A tryptophan near the N terminus, the bulkiest side chain of the site, lies in a loop beside a stretch of β-sheet. The target that carries it is a barstar family protein from a Geminicoccaceae bacterium, and the binder is a nanobody of 120 residues. All structures and binding changes described here are computed, not measured.

Target sequence: MSGWPRVARLDGRQRTKAAVMRKLRRDLRLPRHFGGNLDALFDSLTTDVGGPVRVSWHVTKGAAAGLGDDLAPLRRTMEEAAAERPDLEVAIRG

Starting nanobody: QVQLVESGGGLVQPGGSLRLSCAASGFTISNHLSSWVRQAPGEGFEWVSSIYPDGSTLDGDSAKGRFTTSRDDAKNTLYLQMSNLQPEDTGVYYCATLILFTPFDFRVSWGQGTQVTVSS

A model of the two together, with the target as the first chain:
């Protein structure tokens, strides 16, 4: 039922890169050409999604363990996208 | 009790104008990010415009050059001034407010919407 601004909520249930990407695509209603990779995520967050966007992510210990080496690049991609546009807010804890 | 109530919709001819209102109660509208969003028959939601607490606005492609979003803080009310309306602008127009308690604890409140019909 989330409306505008577009909001994505990530938590401990997303424990793989693929699960994170699926949650982001679903919550933000990313276009069908979204490829589920870091470049596609950056492009979608900076170019394809109009209007205010919020991503809130509570990275639990379980999610961090499951993501492993994928965690830092995912986090960095979203933070870099937020630096590109003031109407994108990214809040990550854990 | 948080409430948003849209009004001002109606039937208008192509090229016409309407001003939509969104009256907020139970909270101070100027403390939060608010948006106008519309839904055409059989379509998904389309973002129209947003206004931030500091009064700055962002407009979607459909709004640029034709629609102006504003806020009257004394009346706790948002406005959408629409001009040069076309049949493709037909739809239900909603205001929505992101009520942010913390960066991680927030809620979006929606109004019930107001119908805008632009007949050809």
């Amino acid at each position: 039922m989330s409306g505008w601004p577009r909001v994505a909520r990530l938590d401990g249930r997303q424990r793989t890169k693929a699960a994170v990407m699926r949650k982001l695509r679903r919550d933000l209603r990313l276009p069908r050409h979204f490829g589920g990779n870091l470049d596609a995520l950056f492009d979608s967050l900076t170019t394809d999604v109009g209007g205010p966007v919020r991503v809130s992510w509570h990275v639990t210990k379980g999610a961090a363990a499951g993501l492993g080496d994928d965690l830092a690049p995912l986090r960095r991609t979203m933070e870099e996208a937020a630096a590109e546009r003031p109407d994108l807010e990214v809040a990550i804890r854990g | 009790q948080v409430q948003l109530v849209e009004s001002g919709g109606g039937l208008v001819q192509p090229g016409g104008s309407l001003r939509l209102s969104c009256a907020a109660s139970g909270f101070t509208i100027s403390n939060h990010l608010s948006s106008w969003v519309r839904q055409a028959p059989g379509e998904g939601f389309e973002w129209v415009s947003s206004i931030y607490p500091d009064g700055s606005t962002l407009d979607g492609d459909s709004a640029k050059g034709r629609f102006t979003t504003s806020r009257d803080d004394a009346k706790n009310t948002l406005y959408l001034q629409m001009s040069n309306l076309q049949p493709e602008d037909t739809g239900v127009y909603y205001c929505a407010t992101l009520i942010l308690f913390t960066p991680f604890d927030f809620r979006v409140s929606w109004g019930q919407g107001t119908q805008v019909t632009v007949s050809s």

Numbering runs sequentially along each chain and follows no antibody convention. Every substitution is made in the nanobody, on the best design so far, called the current lead.

At the start, framework residues Val37 and Trp47 meet the target's Trp4, and Trp47 also covers the target loop from Gly50 to Pro52. CDR3 lies along the target's strands, presenting Leu100, Pro103, Phe104 and Phe106.

The first mutant changes leucine 33 to aspartate and phenylalanine 104 to serine. What this pair is predicted to do to binding is weaken it greatly. In the lead, Leu33 of CDR1 rests on the target's Pro52, and Phe104 covers target residues Ala91, Ile92 and Arg93. The mutant has no reliable docked structure. Both substitutions remove nonpolar surface, and either could be responsible.

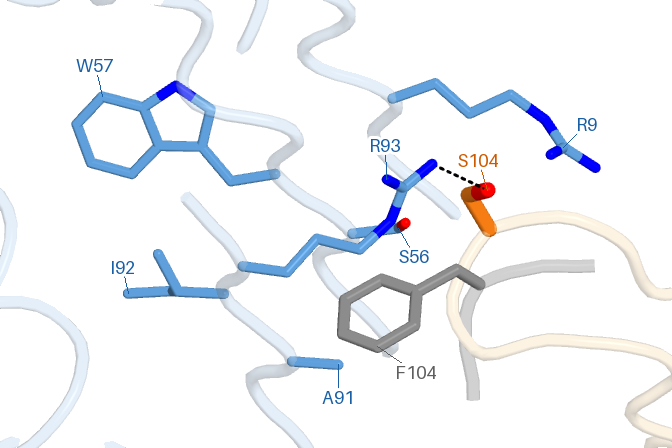
Phenylalanine 104 to serine near target Ala91, Ile92 and Arg93, with the old side chain gray, the new one orange and target residues blue. Only one of the repeated predictions is pictured each time, with dashes for its possible hydrogen bonds; only those that persist from model to model count as bonds in the text.

Swapped into the current lead, serine 35 to phenylalanine does not appreciably alter predicted binding. This CDR1 serine only grazes the target's Trp4, whereas the ring lies against target Trp4, Pro5 and Pro52. The nanobody's Ser50 loses its contact with Pro52, so the gain may be partly offset. The substitution is not kept.

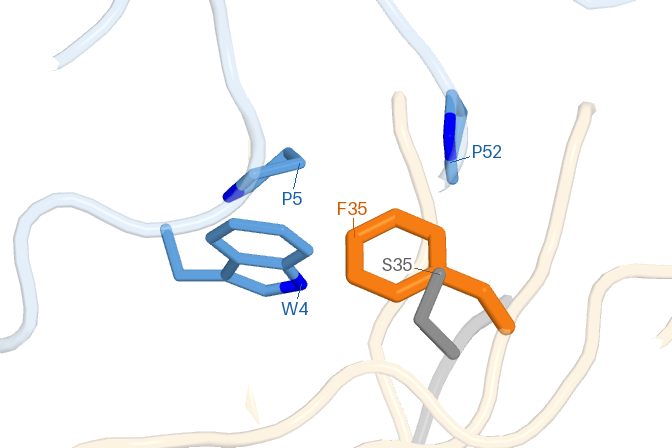
Serine 35 to phenylalanine beside target Trp4, Pro5 and Pro52.

If serine 35 were changed to methionine and phenylalanine 104 to valine, binding would be expected to stay much the same. Met35 reaches the target's Pro5 and Pro52, while Val104 keeps target Ala91 and Arg93 and trades Ile92 for Ser56. In this combination, at least, position 104 can do without a ring. The lead stands.

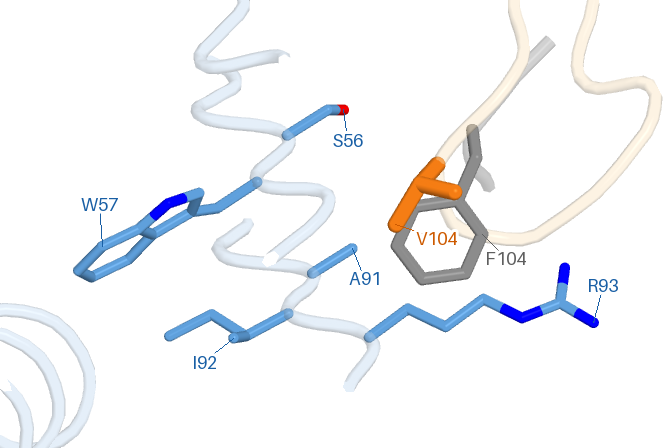
Phenylalanine 104 to valine near target Ser56, Ala91 and Arg93.

Modelling indicates that leucine 98 to aspartate, with phenylalanine 104 to tryptophan, severely weakens the interface. Leu98 of CDR3 lies at the fringe of the target's Pro5 and Arg54. An aspartate might seem a natural partner for that arginine, yet no dependable complex emerges. The cost of burying a charge cannot be separated here from that of enlarging the ring at 104.

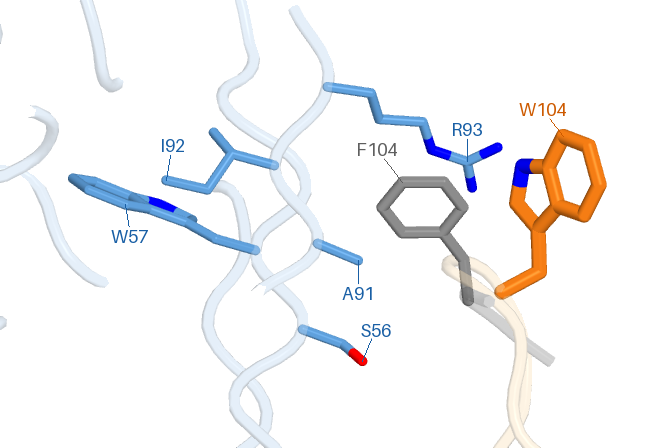
Phenylalanine 104 to tryptophan, laid onto the earlier design's pose near target Ser56, Ala91 and Arg93.

Relative to the current lead, phenylalanine 104 to tyrosine seems to leave predicted complex formation unaffected. Tyrosine covers the same target residues, Ala91, Ile92 and Arg93, suggesting that the added hydroxyl is accommodated without being useful. New contacts between the framework and the target's Met1 bring no clear benefit, and phenylalanine stays.

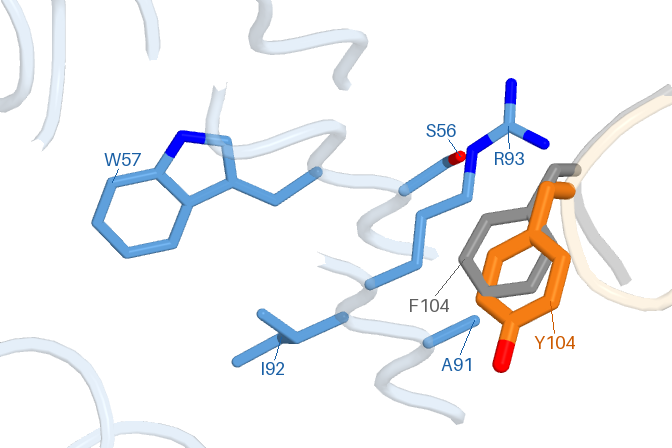
Phenylalanine 104 to tyrosine over target Ala91, Ile92 and Arg93.

Changing tyrosine 52 to lysine and proline 103 to glutamine is predicted to leave binding about as it is. Tyr52 of CDR2 only skims the target's Pro52, Pro86 and Asp87, and lysine skims Pro86 alone. Gln103 retains a backbone hydrogen bond to target Arg54 but loses the one to Ser56. Such a bond needs no particular side chain, which may explain the tolerance. Neither substitution is kept.

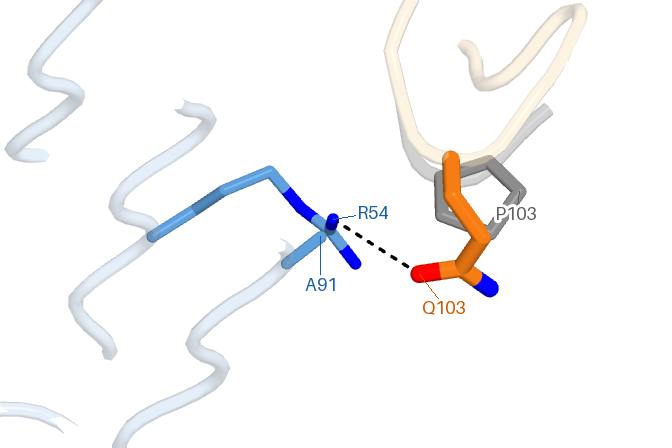
Proline 103 to glutamine near target Arg54 and Ala91.

Introduced into the current lead, serine 50 to threonine impairs predicted binding. Both side chains, in CDR2, touch the target's Pro52, and the nanobody's Leu33 gains a contact with target Trp4. These contacts do not explain the decline, and serine stays.

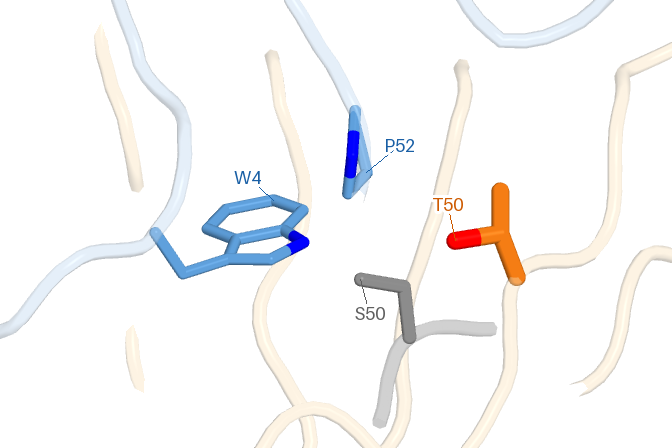
Serine 50 to threonine beside target Trp4 and Pro52.

With serine 50 changed to asparagine and valine 108 to glutamine, binding would be expected to suffer badly. Ser50 adjoins the target's Pro52, and Val108 of CDR3 lies just at the edge of target Trp4. The mutant cannot be placed with confidence. Amides may be poor neighbors for these rings, though the two effects are not separable.

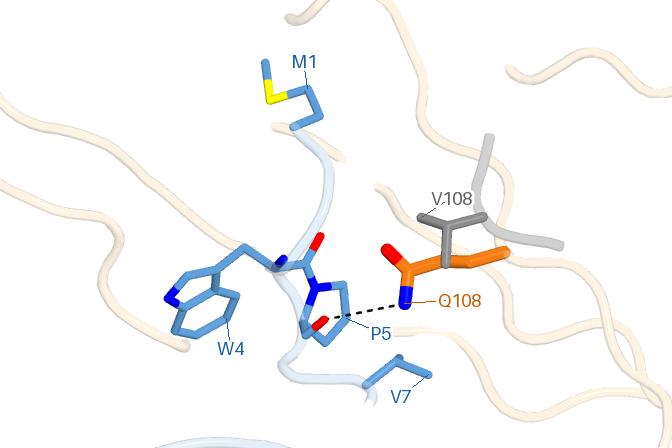
Valine 108 to glutamine near target Trp4, Pro5 and Val7.

In the model, serine 35 to phenylalanine together with leucine 100 to valine greatly strengthens the interface. Phe35 lies against the target's Trp4 and Pro52, while the shorter Val100 largely withdraws from target Arg54. Elsewhere, the nanobody's Phe45 gains a backbone hydrogen bond to Trp4, and its Tyr52 engages target Pro86 and the backbone of Asp87.

Since Phe35 alone made little difference, the gain requires Val100, by itself or in partnership with the ring. Perhaps the smaller side chain lets the whole face settle more favorably. This mutant becomes the current lead.

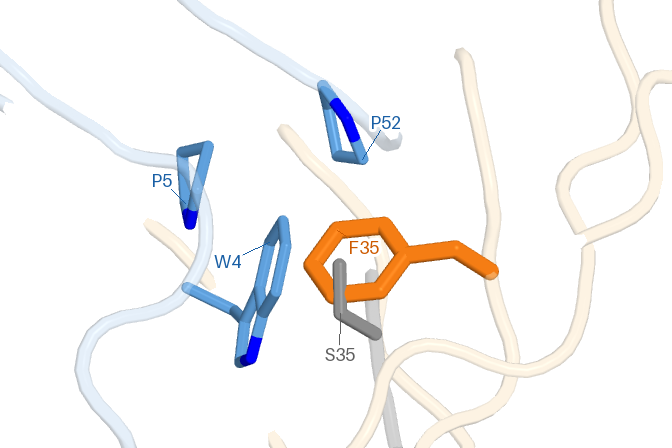
Serine 35 to phenylalanine, shown with target Trp4, Pro5 and Pro52.

Compared with the new lead, phenylalanine 106 to glutamate appears to strongly disfavor complex formation in the prediction. The ring lies on the target's Val7 and Arg54, and without it no trustworthy arrangement is found. An arginine offers a hydrocarbon stem and a flat face as well as a charge, and this one apparently suits an aromatic partner better than an acidic one.

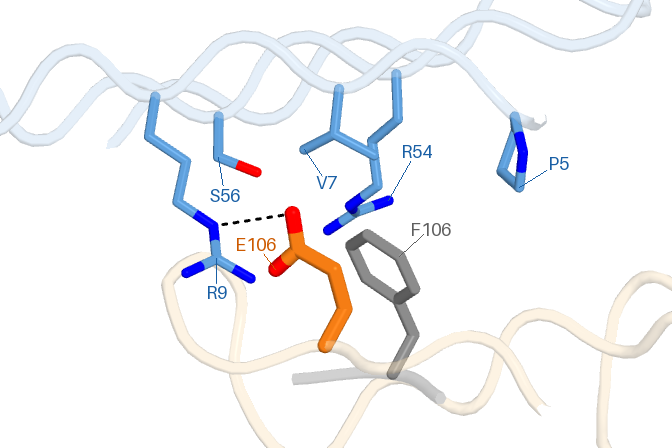
Phenylalanine 106 to glutamate near target Val7, Arg9 and Arg54.

The predicted effect of leucine 58 to serine, with leucine 98 to isoleucine, is to strengthen binding. In CDR2, Ser58 gives up leucine's packing against the target's Pro86 and Asp87, while the nanobody's Leu33 picks up Asp87. Ile98 keeps target Arg54 and adds Pro5. A better fit of the branched chain is plausible, as is relief of crowding at 58. Both substitutions pass into the lead.

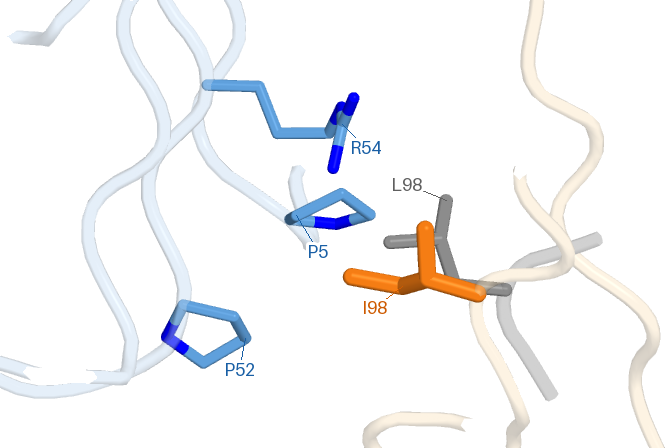
Leucine 98 to isoleucine among target Pro5, Pro52 and Arg54.

Placed in the current lead, valine 100 to leucine and phenylalanine 106 to lysine sharply impair predicted binding. The nanobody docks differently. Lys106, far from the ring's former seat on target Val7 and Arg54, hydrogen bonds to the target backbone at Ala82, Arg85, Pro86 and Leu88, and Leu100 moves from the edge of Arg54 to Pro86. New bonds in a displaced complex evidently need not make up for the original fit.

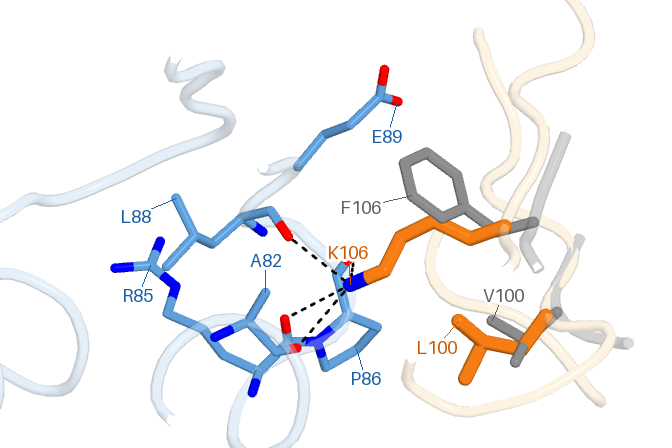
Phenylalanine 106 to lysine and valine 100 to leucine near target Ala82, Arg85 and Pro86, with the old binder laid onto the new pose.

If leucine 33 were changed to lysine, predicted binding would be gravely compromised. Leu33 now rests against the target's Asp87, so a positive charge looks attractive, but the mutant yields no credible complex. The leucine probably supplies a close nonpolar fit that a flexible, strongly hydrated lysine cannot.

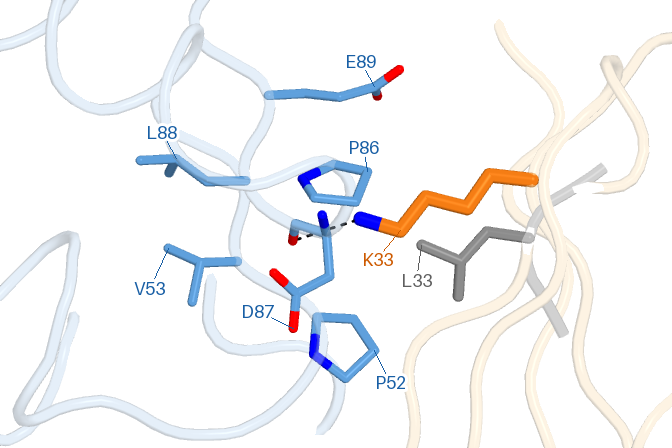
Leucine 33 to lysine near target Pro52, Pro86 and Asp87.

According to the calculation, valine 100 to phenylalanine with phenylalanine 106 to tyrosine weakens the interface drastically. Both positions border the target's Arg54, with Phe106 also on Val7, and the mutant finds no convincing position. Adding bulk at both may overcrowd the arginine. Tyrosine at 106 is not tested alone, so its share is unknown.

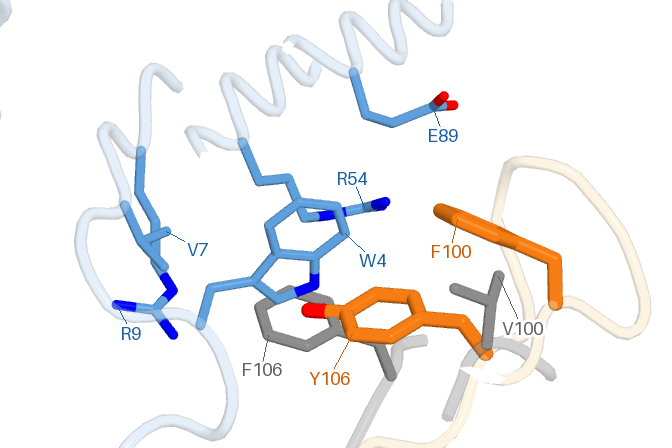
Phenylalanine 106 to tyrosine and valine 100 to phenylalanine near target Val7, Arg9 and Arg54.

Relative to the current lead, valine 108 to serine seems to disfavor the modelled complex. Valine sits against the target's Pro5, whereas serine only brushes Trp4 and Pro5. The backbone hydrogen bond from the nanobody's Phe45 to target Trp4 also disappears, and gains elsewhere do not compensate. A nonpolar side chain at 108 probably helps seat the target's N-terminal loop, and valine stays.

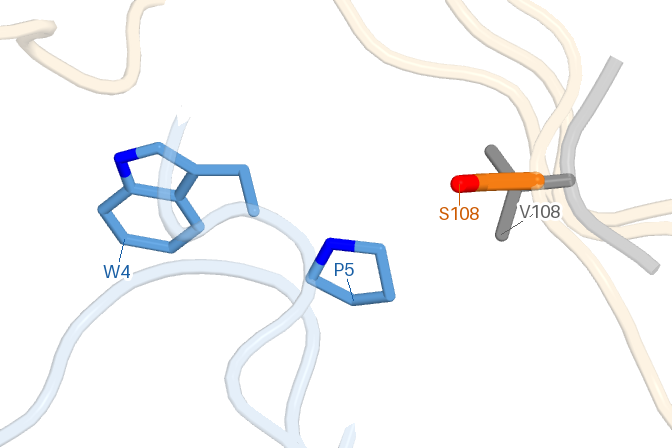
Valine 108 to serine beside target Trp4 and Pro5.

What proline 103 to leucine and phenylalanine 104 to tryptophan do to predicted binding is weaken it greatly. The backbone hydrogen bond at 103 shifts from the target's Arg54 to Ser56, and Leu103 takes over target Ala91 and Arg93. Trp104 leaves that patch for target Arg9, Asp11 and His58, keeping only Ser56. Both mutants with Trp104 fare poorly, which hints that it is too large, though each carries a second substitution.

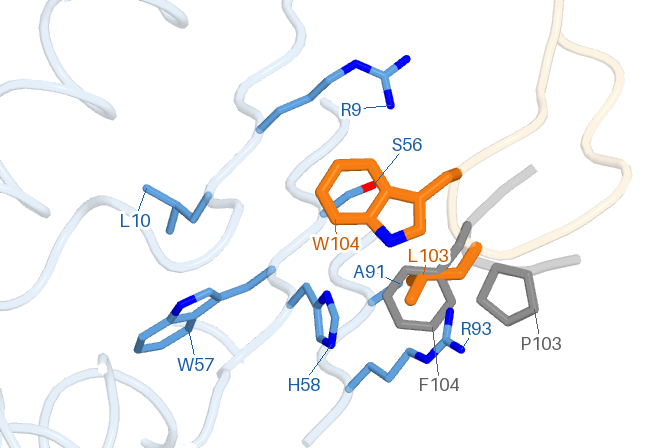
Phenylalanine 104 to tryptophan and proline 103 to leucine near target Arg9, Ser56, His58 and Arg93.

Swapped into the current lead, tyrosine 52 to leucine boosts predicted binding. Leucine keeps the packing against the target's Pro86 and Asp87 but cannot make tyrosine's hydrogen bond to Asp87. Meanwhile the nanobody's Leu33 and Ile98 close onto target Pro52, with Ile98 leaving Arg54. Tighter nonpolar packing appears to outweigh the lost bond, and this mutant becomes the current lead.

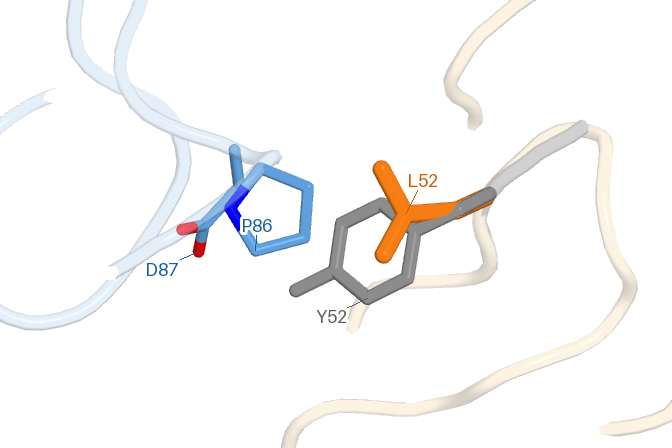
Tyrosine 52 to leucine against target Pro86 and Asp87.

Were serine 50 changed to threonine and leucine 52 to valine, binding would be expected to remain about the same. Thr50, like serine, makes only glancing contact around the target's Pro52, and Val52 holds target Pro86 but lets go of Asp87. The earlier penalty for threonine is not apparent, so its effect may depend on its neighbors. The lead is unchanged.

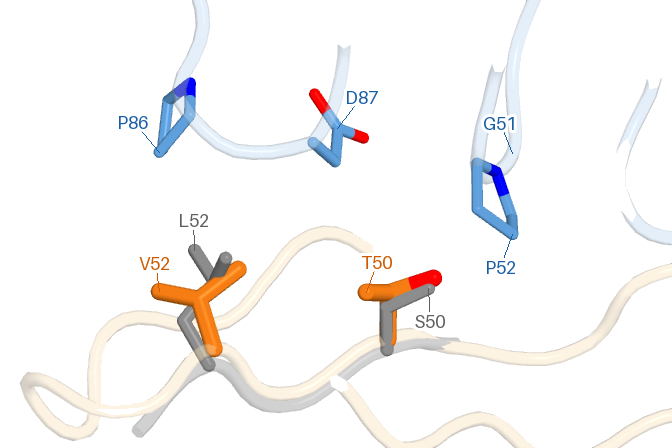
Leucine 52 to valine and serine 50 to threonine near target Pro52, Pro86 and Asp87.

The model indicates that leucine 33 to arginine markedly weakens the interface. Arginine forms a salt bridge with the target's Glu89 and a hydrogen bond to the backbone of its Pro86, but abandons leucine's place on target Pro52 and Asp87. The nanobody's Leu52 and Ile98 lose contacts with that same pair. As with lysine, charge seems a poor exchange for fit, and leucine stays.

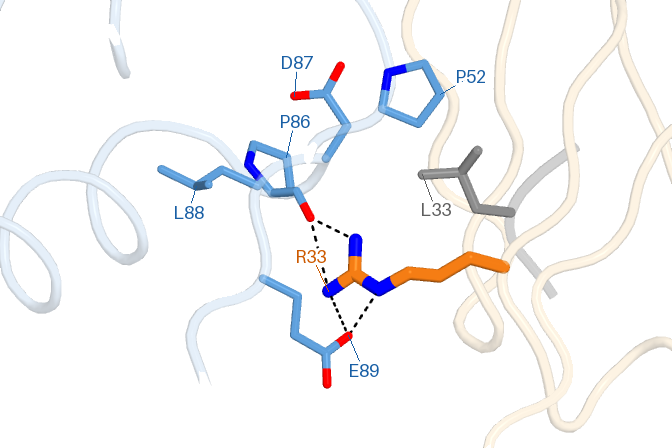
Leucine 33 to arginine near target Pro52, Asp87 and Glu89.

The best design overall is therefore the lead carrying Phe35, Leu52, Ser58, Ile98 and Val100. Its interface is modelled with confidence, and its predicted binding is far better than that of the starting nanobody.

Final nanobody: QVQLVESGGGLVQPGGSLRLSCAASGFTISNHLSFWVRQAPGEGFEWVSSILPDGSTSDGDSAKGRFTTSRDDAKNTLYLQMSNLQPEDTGVYYCATIIVFTPFDFRVSWGQGTQVTVSS

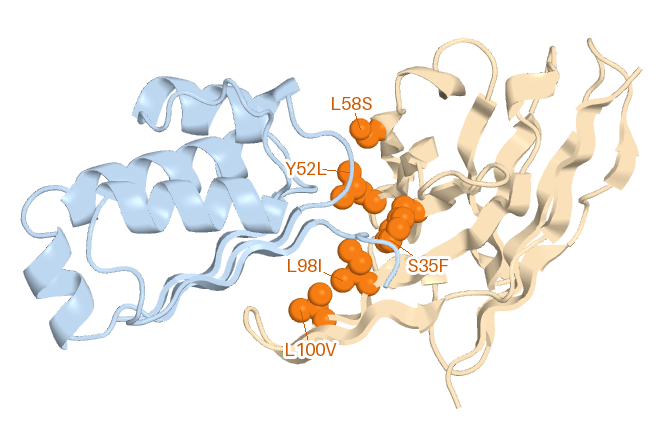
The final complex, with the target pale blue, the nanobody pale orange and side chains that differ from the start as orange spheres.

Against this target, the predictions favor a largely nonpolar face built around its Trp4, Pro5 and Pro52. The nanobody supplies aromatic rings at 35, 47 and 110, with Val37, Ile98 and Val108 filling in and the backbone of Phe45 bonding to target Trp4. Leucine suits position 33, between target Pro52 and Asp87, and a modest aliphatic side chain suits position 52, against target Pro86.

Along the target's strands, the favored arrangement has phenylalanine at 106 over Val7 and Arg54, a compact valine at 100, and a backbone hydrogen bond from 103 to Arg54. Position 104, over target Ala91 to Arg93, accepts phenylalanine or tyrosine, and valine in one combination.

The predictions argue against charge at 33 or 106, even beside an oppositely charged target residue, and against serine at 108. On the weaker evidence of paired substitutions, they also discourage aspartate at 98, a ring at 100, serine or tryptophan at 104, and amides at 50 and 108.